The target is the hydrogenase maturation peptidase HycI from an Aerophobetes bacterium.

Target sequence: MKEKRSDCRRRANAPMSPTKNSSSEKKKDYVLMALGNVWRGDDGVGCFIAQNFKSDDWLVLDCGRAPENFTSIVTKTKPKCLVIVDAAEMNLEPGQFRVIPSERIEELYPTTHNIPLSYLISYLERWAEKIILIGIQPKKTGEYDQISKELKDKISKELKDSTKKIIRILEKKSFQALKRLQ

Starting minibinder sequence: MNQPNFYTIEQLEDFLDSMRDYFDRLADEYRRYGDSMTDDEREDILSRMPFAIAMQRVIRRQIRAKQ

Every structure here, and every verdict on whether a replacement strengthens, weakens or maintains binding, comes from computation rather than measurement.

## Round 1: Tyr7Leu

Tyr7, in the loop before the binder's first helix, rests against the target's Glu106, Pro110 and Pro116. With leucine there, the design is a poorer predicted binder, and tyrosine stays.

Leucine reaches the same three residues, while the binder shifts and its Gln11 meets the target's Thr111. Touching the same partners is evidently not enough: a flat aromatic ring probably covers the prolines better than a small, branched side chain.

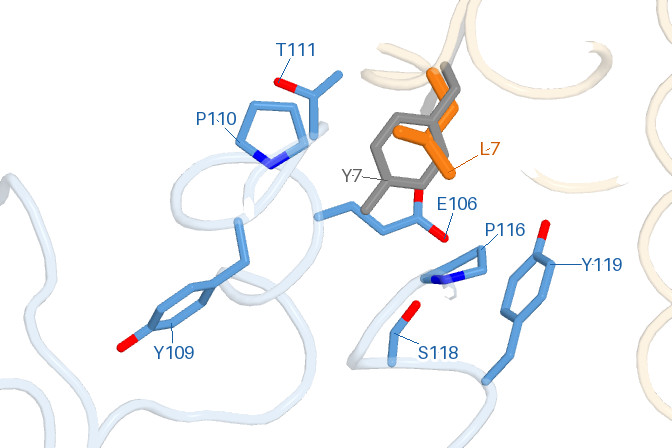
Tyr7Leu near the target's Glu106, Pro110 and Pro116, with the old side chain gray, the new one orange and target residues blue. In every panel, a dashed line is a polar contact in that particular model; the text counts only contacts that most of the models share.

## Round 2: Ile59Met

Ile59, on the binder's second helix, leans on the target's Tyr119. Methionine leaves predicted binding about level and is not kept.

The binder moves, and the longer side chain touches the target's Ile115 as well as Tyr119. Methionine is flexible, so the cost of holding it still may cancel the value of its extra reach.

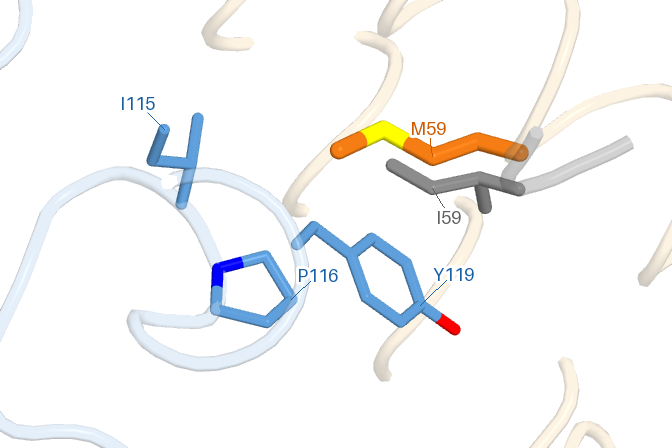
Ile59Met beside the target's Ile115, Pro116 and Tyr119.

## Round 3: Phe51Tyr

Phe51, in the middle of the second helix, sits among the target's Glu68, Thr71, Ile115, Leu120 and Tyr123. The tyrosine version comes out behind in the prediction, so phenylalanine remains.

The new ring loses Ile115, which the binder's Ile59 picks up, and the binder's Phe15 leaves the target's Asn114. The added hydroxyl finds no hydrogen-bond partner on the target, and probably fits badly in this largely nonpolar pocket.

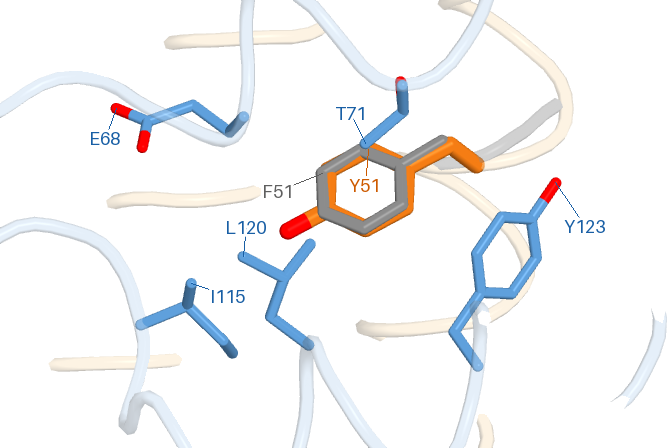
Phe51Tyr among the target's Glu68, Thr71, Ile115, Leu120 and Tyr123, with the old binder overlaid on the new pose.

## Round 4: Ile59Phe

The binder's Ile59, whose partner is the target's Tyr119, now becomes phenylalanine. This is a better predicted binder and becomes the best design so far.

Phe59 touches both Ile115 and Tyr119. The binder's Gln62 now lies against Tyr119 and hydrogen-bonds to it, and its Ser47 meets the target's Ser72, although Phe15 loses Asn114 and Ile115. Methionine reached the same two residues without benefit, so the advantage may lie in the broad, rigid ring or the accompanying adjustments.

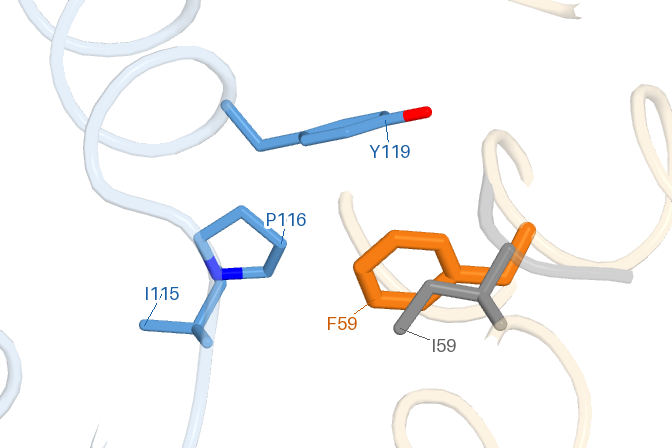
Ile59Phe beside the target's Ile115, Pro116 and Tyr119.

## Round 5: Pro50Glu

Pro50 lies within the binder's second helix and only grazes the target's Tyr123. Glutamate comes out ahead in the prediction and is carried forward with Phe59.

Glu50 has no lasting contact with the target, though the binder's Asp40 regains the salt bridge to the target's Lys76 seen in the starting design. The benefit is probably indirect. Proline lacks the backbone hydrogen that helices use for bonding, so replacing it may steady the helix right beside Phe51.

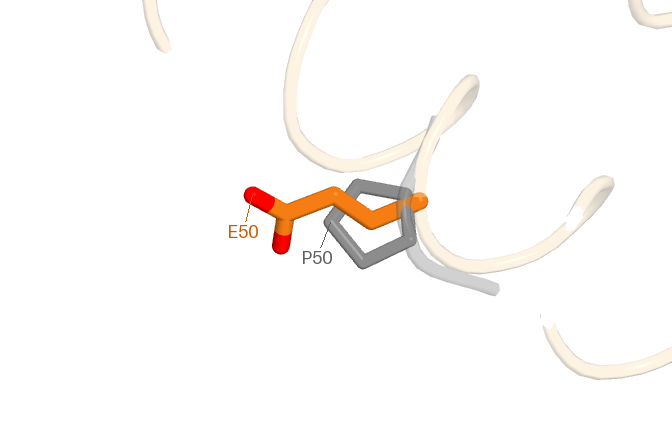
Pro50Glu, with the old binder overlaid on the new pose and no target residue near enough to draw.

## Round 6: Phe15Gln and Asp44Glu

Phe15, on the binder's first helix, touches the target's Pro116, while Asp44, on the second, hydrogen-bonds to the target's Ser72. Replacing both gives a far poorer predicted binder, and neither replacement is kept.

The complex cannot be modelled with confidence, so there are no new contacts to interpret. Glutamine removes a hydrophobic ring and glutamate lengthens a hydrogen-bonding side chain. Either could be responsible, or both.

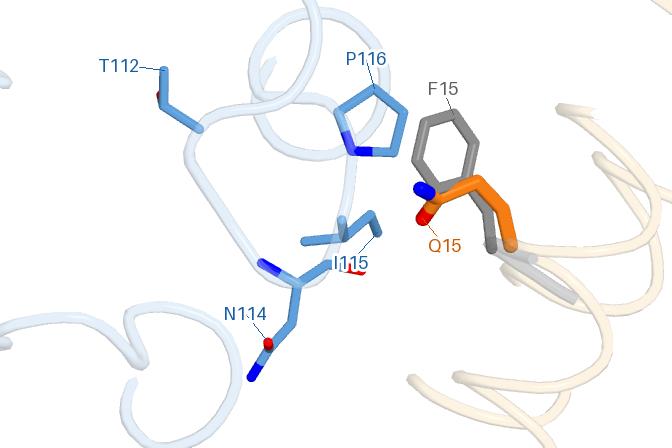
Phe15Gln near the target's Thr112, Asn114, Ile115 and Pro116.

## Round 7: Phe15Tyr

This time the binder's Phe15, resting on the target's Pro116, is replaced alone, by tyrosine. The prediction is essentially unchanged, and phenylalanine stays.

Tyr15 spans the target's Asn114, Ile115 and Pro116, as Phe15 did in the starting design. This site seems to have room for a hydroxyl, unlike position 51, but offers it no hydrogen bond.

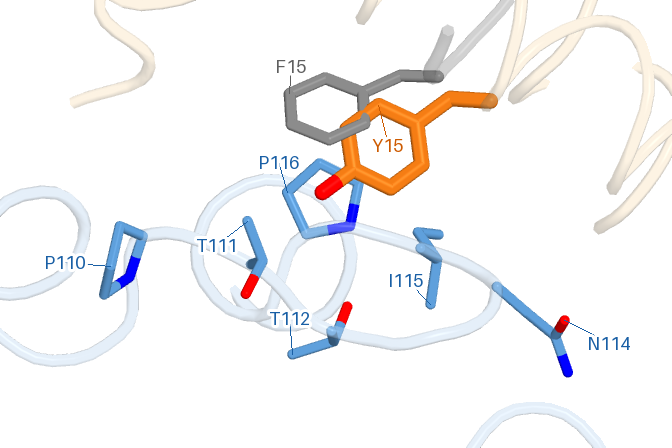
Phe15Tyr along the target's loop, including Asn114, Ile115 and Pro116.

## Round 8: Ala54Phe

Ala54, on the binder's second helix, sits against the target's Tyr123. Phenylalanine comes out about even in the prediction and is not adopted.

The ring keeps Tyr123 and extends to the target's Arg126, but the neighboring binder residue Met55 loses the target's Tyr119. The gain and the loss may offset each other.

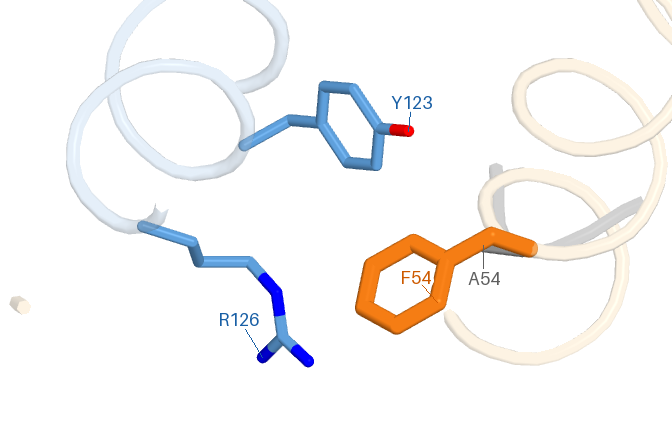
Ala54Phe beside the target's Tyr123 and Arg126.

## Round 9: Ser47Glu

Ser47, on the binder's second helix, touches the target's Ser72 and hydrogen-bonds to its Thr75. Glutamate makes the design a poorer predicted binder, so serine is retained.

Glu47 lies against Thr71, Ser72 and Thr75 of the target, hydrogen-bonding to Thr71, Tyr123 and the Ser72 backbone. The binder's Asp44 also settles against Ser72. These richer contacts do not explain the result. Possibly, pulling a charged group out of water without a positive partner costs more than the hydrogen bonds repay.

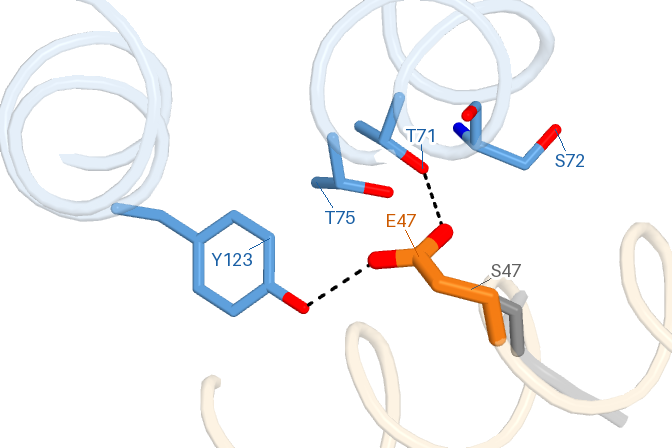
Ser47Glu among the target's Thr71, Ser72, Thr75 and Tyr123.

## Round 10: Ser18Tyr and Ser47Gly

Ser18, on the binder's first helix, touches the target's Asn114, and Ser47 still contacts the target's Ser72 and Thr75. Together the replacements come out ahead in the prediction, and both join the best design so far.

Tyr18 lies against the target's Glu68, Asn114 and Ile115 and hydrogen-bonds to the first two, while Gly47 only brushes Ser72. As the binder repositions, its Phe15 gains Ile115, its Met55 loses that residue, and its Asp44 loses a hydrogen bond to Ser72. Tyrosine plausibly suits a patch that is part polar and part hydrophobic, and glycine may let the second helix sit closer. Neither replacement is tested alone, so the credit belongs to the pair.

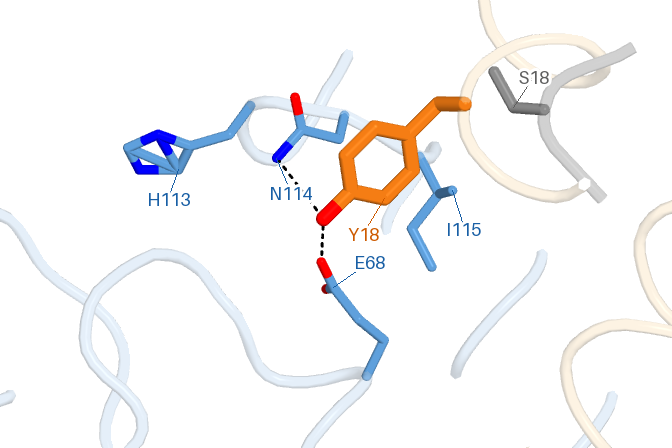
Ser18Tyr beside the target's Glu68, His113, Asn114 and Ile115.

## Round 11: Asp35Pro

Asp35, in the loop joining the binder's helices, has no persistent target partner. Proline makes no real difference to predicted binding and is set aside.

The binder's placement changes, but Pro35 does not engage the target either. A connecting loop can often accommodate proline more easily than the middle of a helix can.

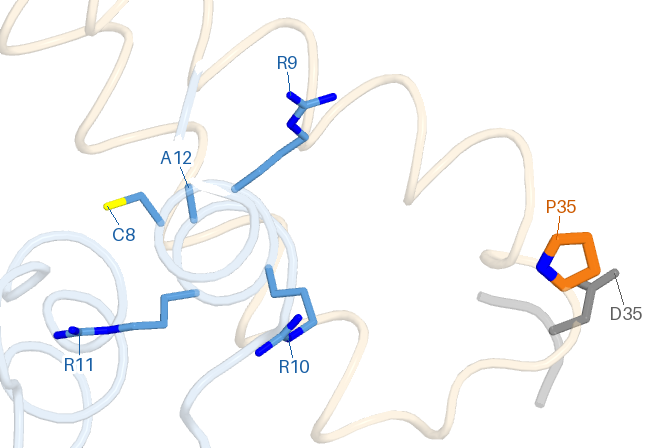
Asp35Pro near the target's stretch from Cys8 to Ala12.

## Round 12: Arg25Asp

Arg25, on the binder's first helix, makes no regular contact with the target. Reversing its charge with aspartate leaves the prediction about where it was, and arginine stays.

Asp25 forms a salt bridge with the target's Arg11, and the binder's Phe59 recovers a contact with the target's Ile115. A salt bridge outside the main interface is probably exposed to water, which would limit its worth.

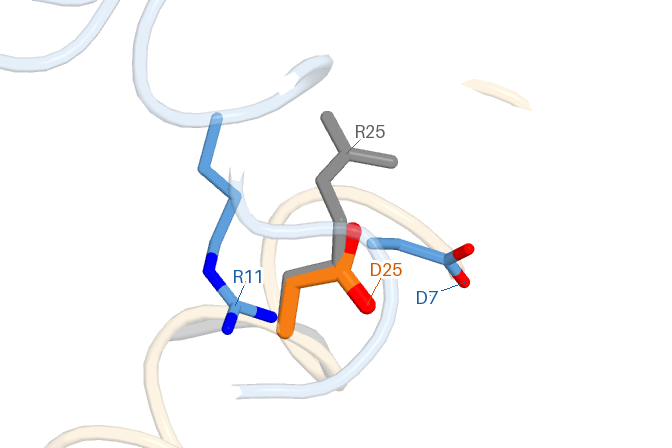
Arg25Asp near the target's Asp7 and Arg11, with the old binder overlaid on the new pose.

## Round 13: Phe15Tyr

With Tyr18 now nearby, the binder's Phe15 covers the target's Asn114, Ile115 and Pro116. Tyrosine, tried in this new setting, is again neither a better nor a poorer predicted binder and is not kept.

It holds the same three partners, while the binder shifts and its Phe6 leaves the target's Glu107. The shared ring seems to do the work here.

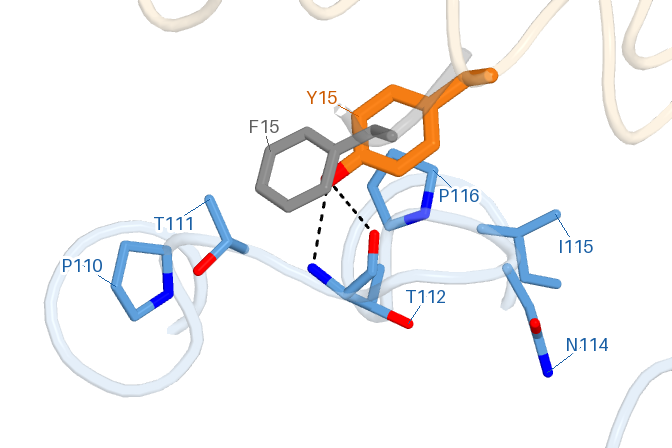
Phe15Tyr against the target's loop, including Pro110, Asn114, Ile115 and Pro116.

## Round 14: Glu10Pro

Glu10, near the start of the binder's first helix, has no settled contact with the target. Predicted binding holds steady with proline, which is not carried forward.

Pro10 also stays clear of the target. The binder adjusts so that Phe59 gains the target's Ile115, Phe15 loses it, and Tyr18 drops its hydrogen bond to Asn114. Proline is often tolerated in a helix's first turn, which may explain the contrast with position 50.

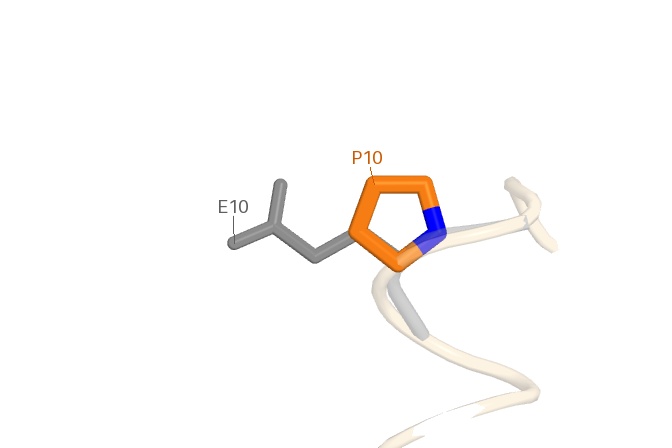
Glu10Pro, with the old binder overlaid on the new pose and no target residue within drawing range.

## Round 15: Tyr7Asp and Asp40Gln

The binder's Tyr7 now touches the target's Glu106, Pro116 and Tyr119 and hydrogen-bonds to the Pro110 backbone. Asp40, on the second helix, only skims the target's Lys76. The double replacement comes out behind in the prediction and is dropped.

Asp7 keeps no lasting hold on the target, Gln40 remains marginal at Lys76, and the binder moves, parting its Phe6 from the target's Glu107. Losing the ring and placing a negative charge near Glu106 is the likelier cause, consistent with round 1, though a contribution from Gln40 cannot be excluded.

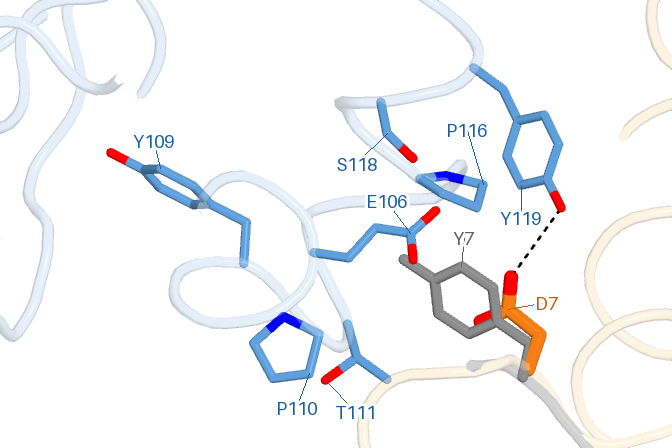
Tyr7Asp near the target's Glu106, Pro110, Pro116 and Tyr119.

## Round 16: Gln56Ile

Gln56 is on the binder's second helix but does not consistently meet the target. Isoleucine ties in the prediction, so glutamine remains.

Although the binder resettles, Ile56 finds no target partner. Added hydrophobic surface presumably offers little when there is nothing to bury it against.

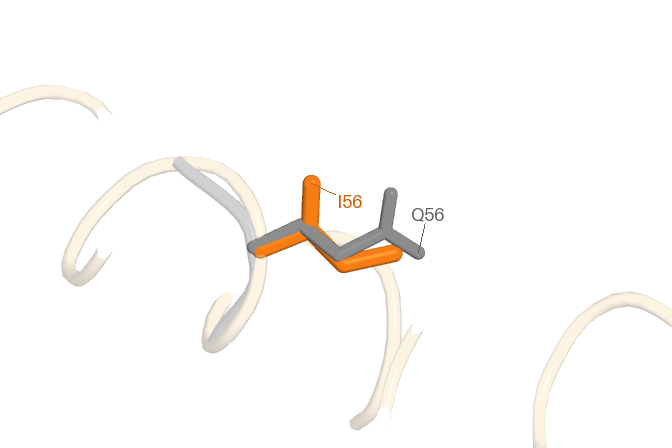
Gln56Ile, with the old binder overlaid on the new pose and no target residue close enough to show.

## Round 17: Phe23Tyr

Phe23, on the binder's first helix, has no stable contact with the target. The tyrosine version is a comparable predicted binder and is not taken up.

Tyr23 likewise stays off the target, while a change in placement separates the binder's Phe6 from the target's Glu107. That contact also vanished without penalty in round 13, suggesting it matters little.

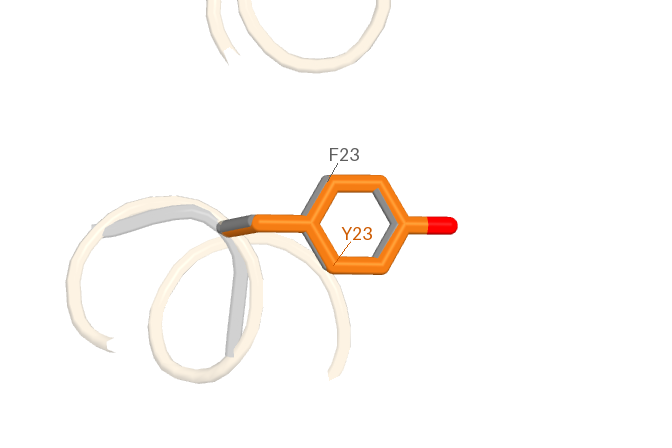
Phe23Tyr, with the old binder overlaid on the new pose and no target residue near enough to appear.

## Round 18: Arg42Trp

Arg42, early in the binder's second helix, has no enduring target partner. Tryptophan leaves predicted binding much the same, and arginine is kept.

The binder shifts, yet the large ring establishes no contact, so its bulk probably goes unused.

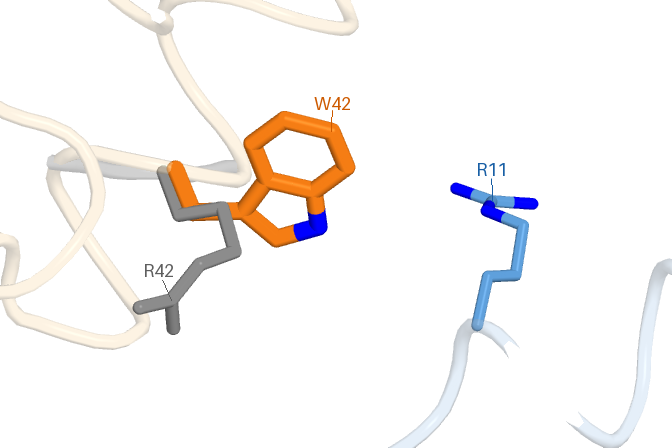
Arg42Trp near the target's Arg11, with the old binder overlaid on the new pose.

## What the predictions favor

The best design overall is that of round 10, carrying Ser18Tyr, Ser47Gly, Pro50Glu and Ile59Phe. It is a far better predicted binder than the starting design, and its interface is modelled with confidence.

Final sequence: MNQPNFYTIEQLEDFLDYMRDYFDRLADEYRRYGDSMTDDEREDILGRMEFAIAMQRVFRRQIRAKQ

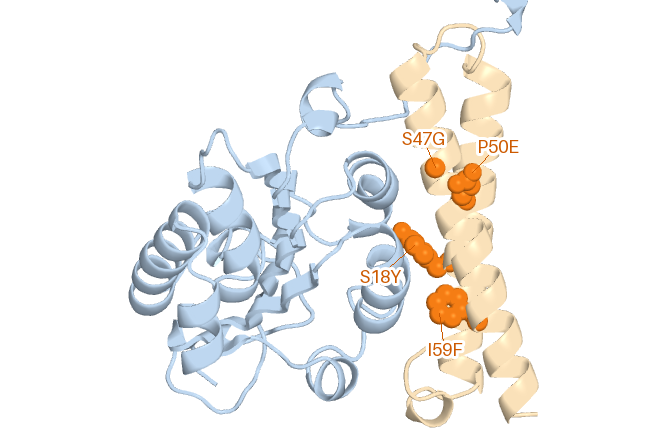
The final complex, with the target pale blue, the binder pale orange and the side chains that differ from the start as orange spheres.

The predictions favor aromatic rings over the target's hydrophobic surface. Binder position 51 prefers phenylalanine to tyrosine in the pocket formed by Ile115, Leu120 and Tyr123. Position 59 does best with phenylalanine against Tyr119, and position 7 with tyrosine beside Pro110 and Pro116. Position 15 accepts either ring along Asn114 to Pro116. The binder's Met19, Met55 and Val58 complete this hydrophobic face, though they are never varied.

Around it, the modelled interface uses neutral hydrogen-bonding side chains: the binder's Tyr18 reaches the target's Glu68 and Asn114, Tyr22 reaches Glu68 and Asn69, and Gln62 reaches Tyr119. Tyr18 is favored in combination with glycine at position 47, and the second helix fares better with glutamate than proline at position 50.

The predictions argue against leucine at position 7, tyrosine at 51 and glutamate at 47, and against pairing Asp7 with Gln40 or, especially, Gln15 with Glu44. Extra bulk or a salt bridge outside the main interface brings no predicted gain, and a longer list of contacts does not by itself make a better predicted binder.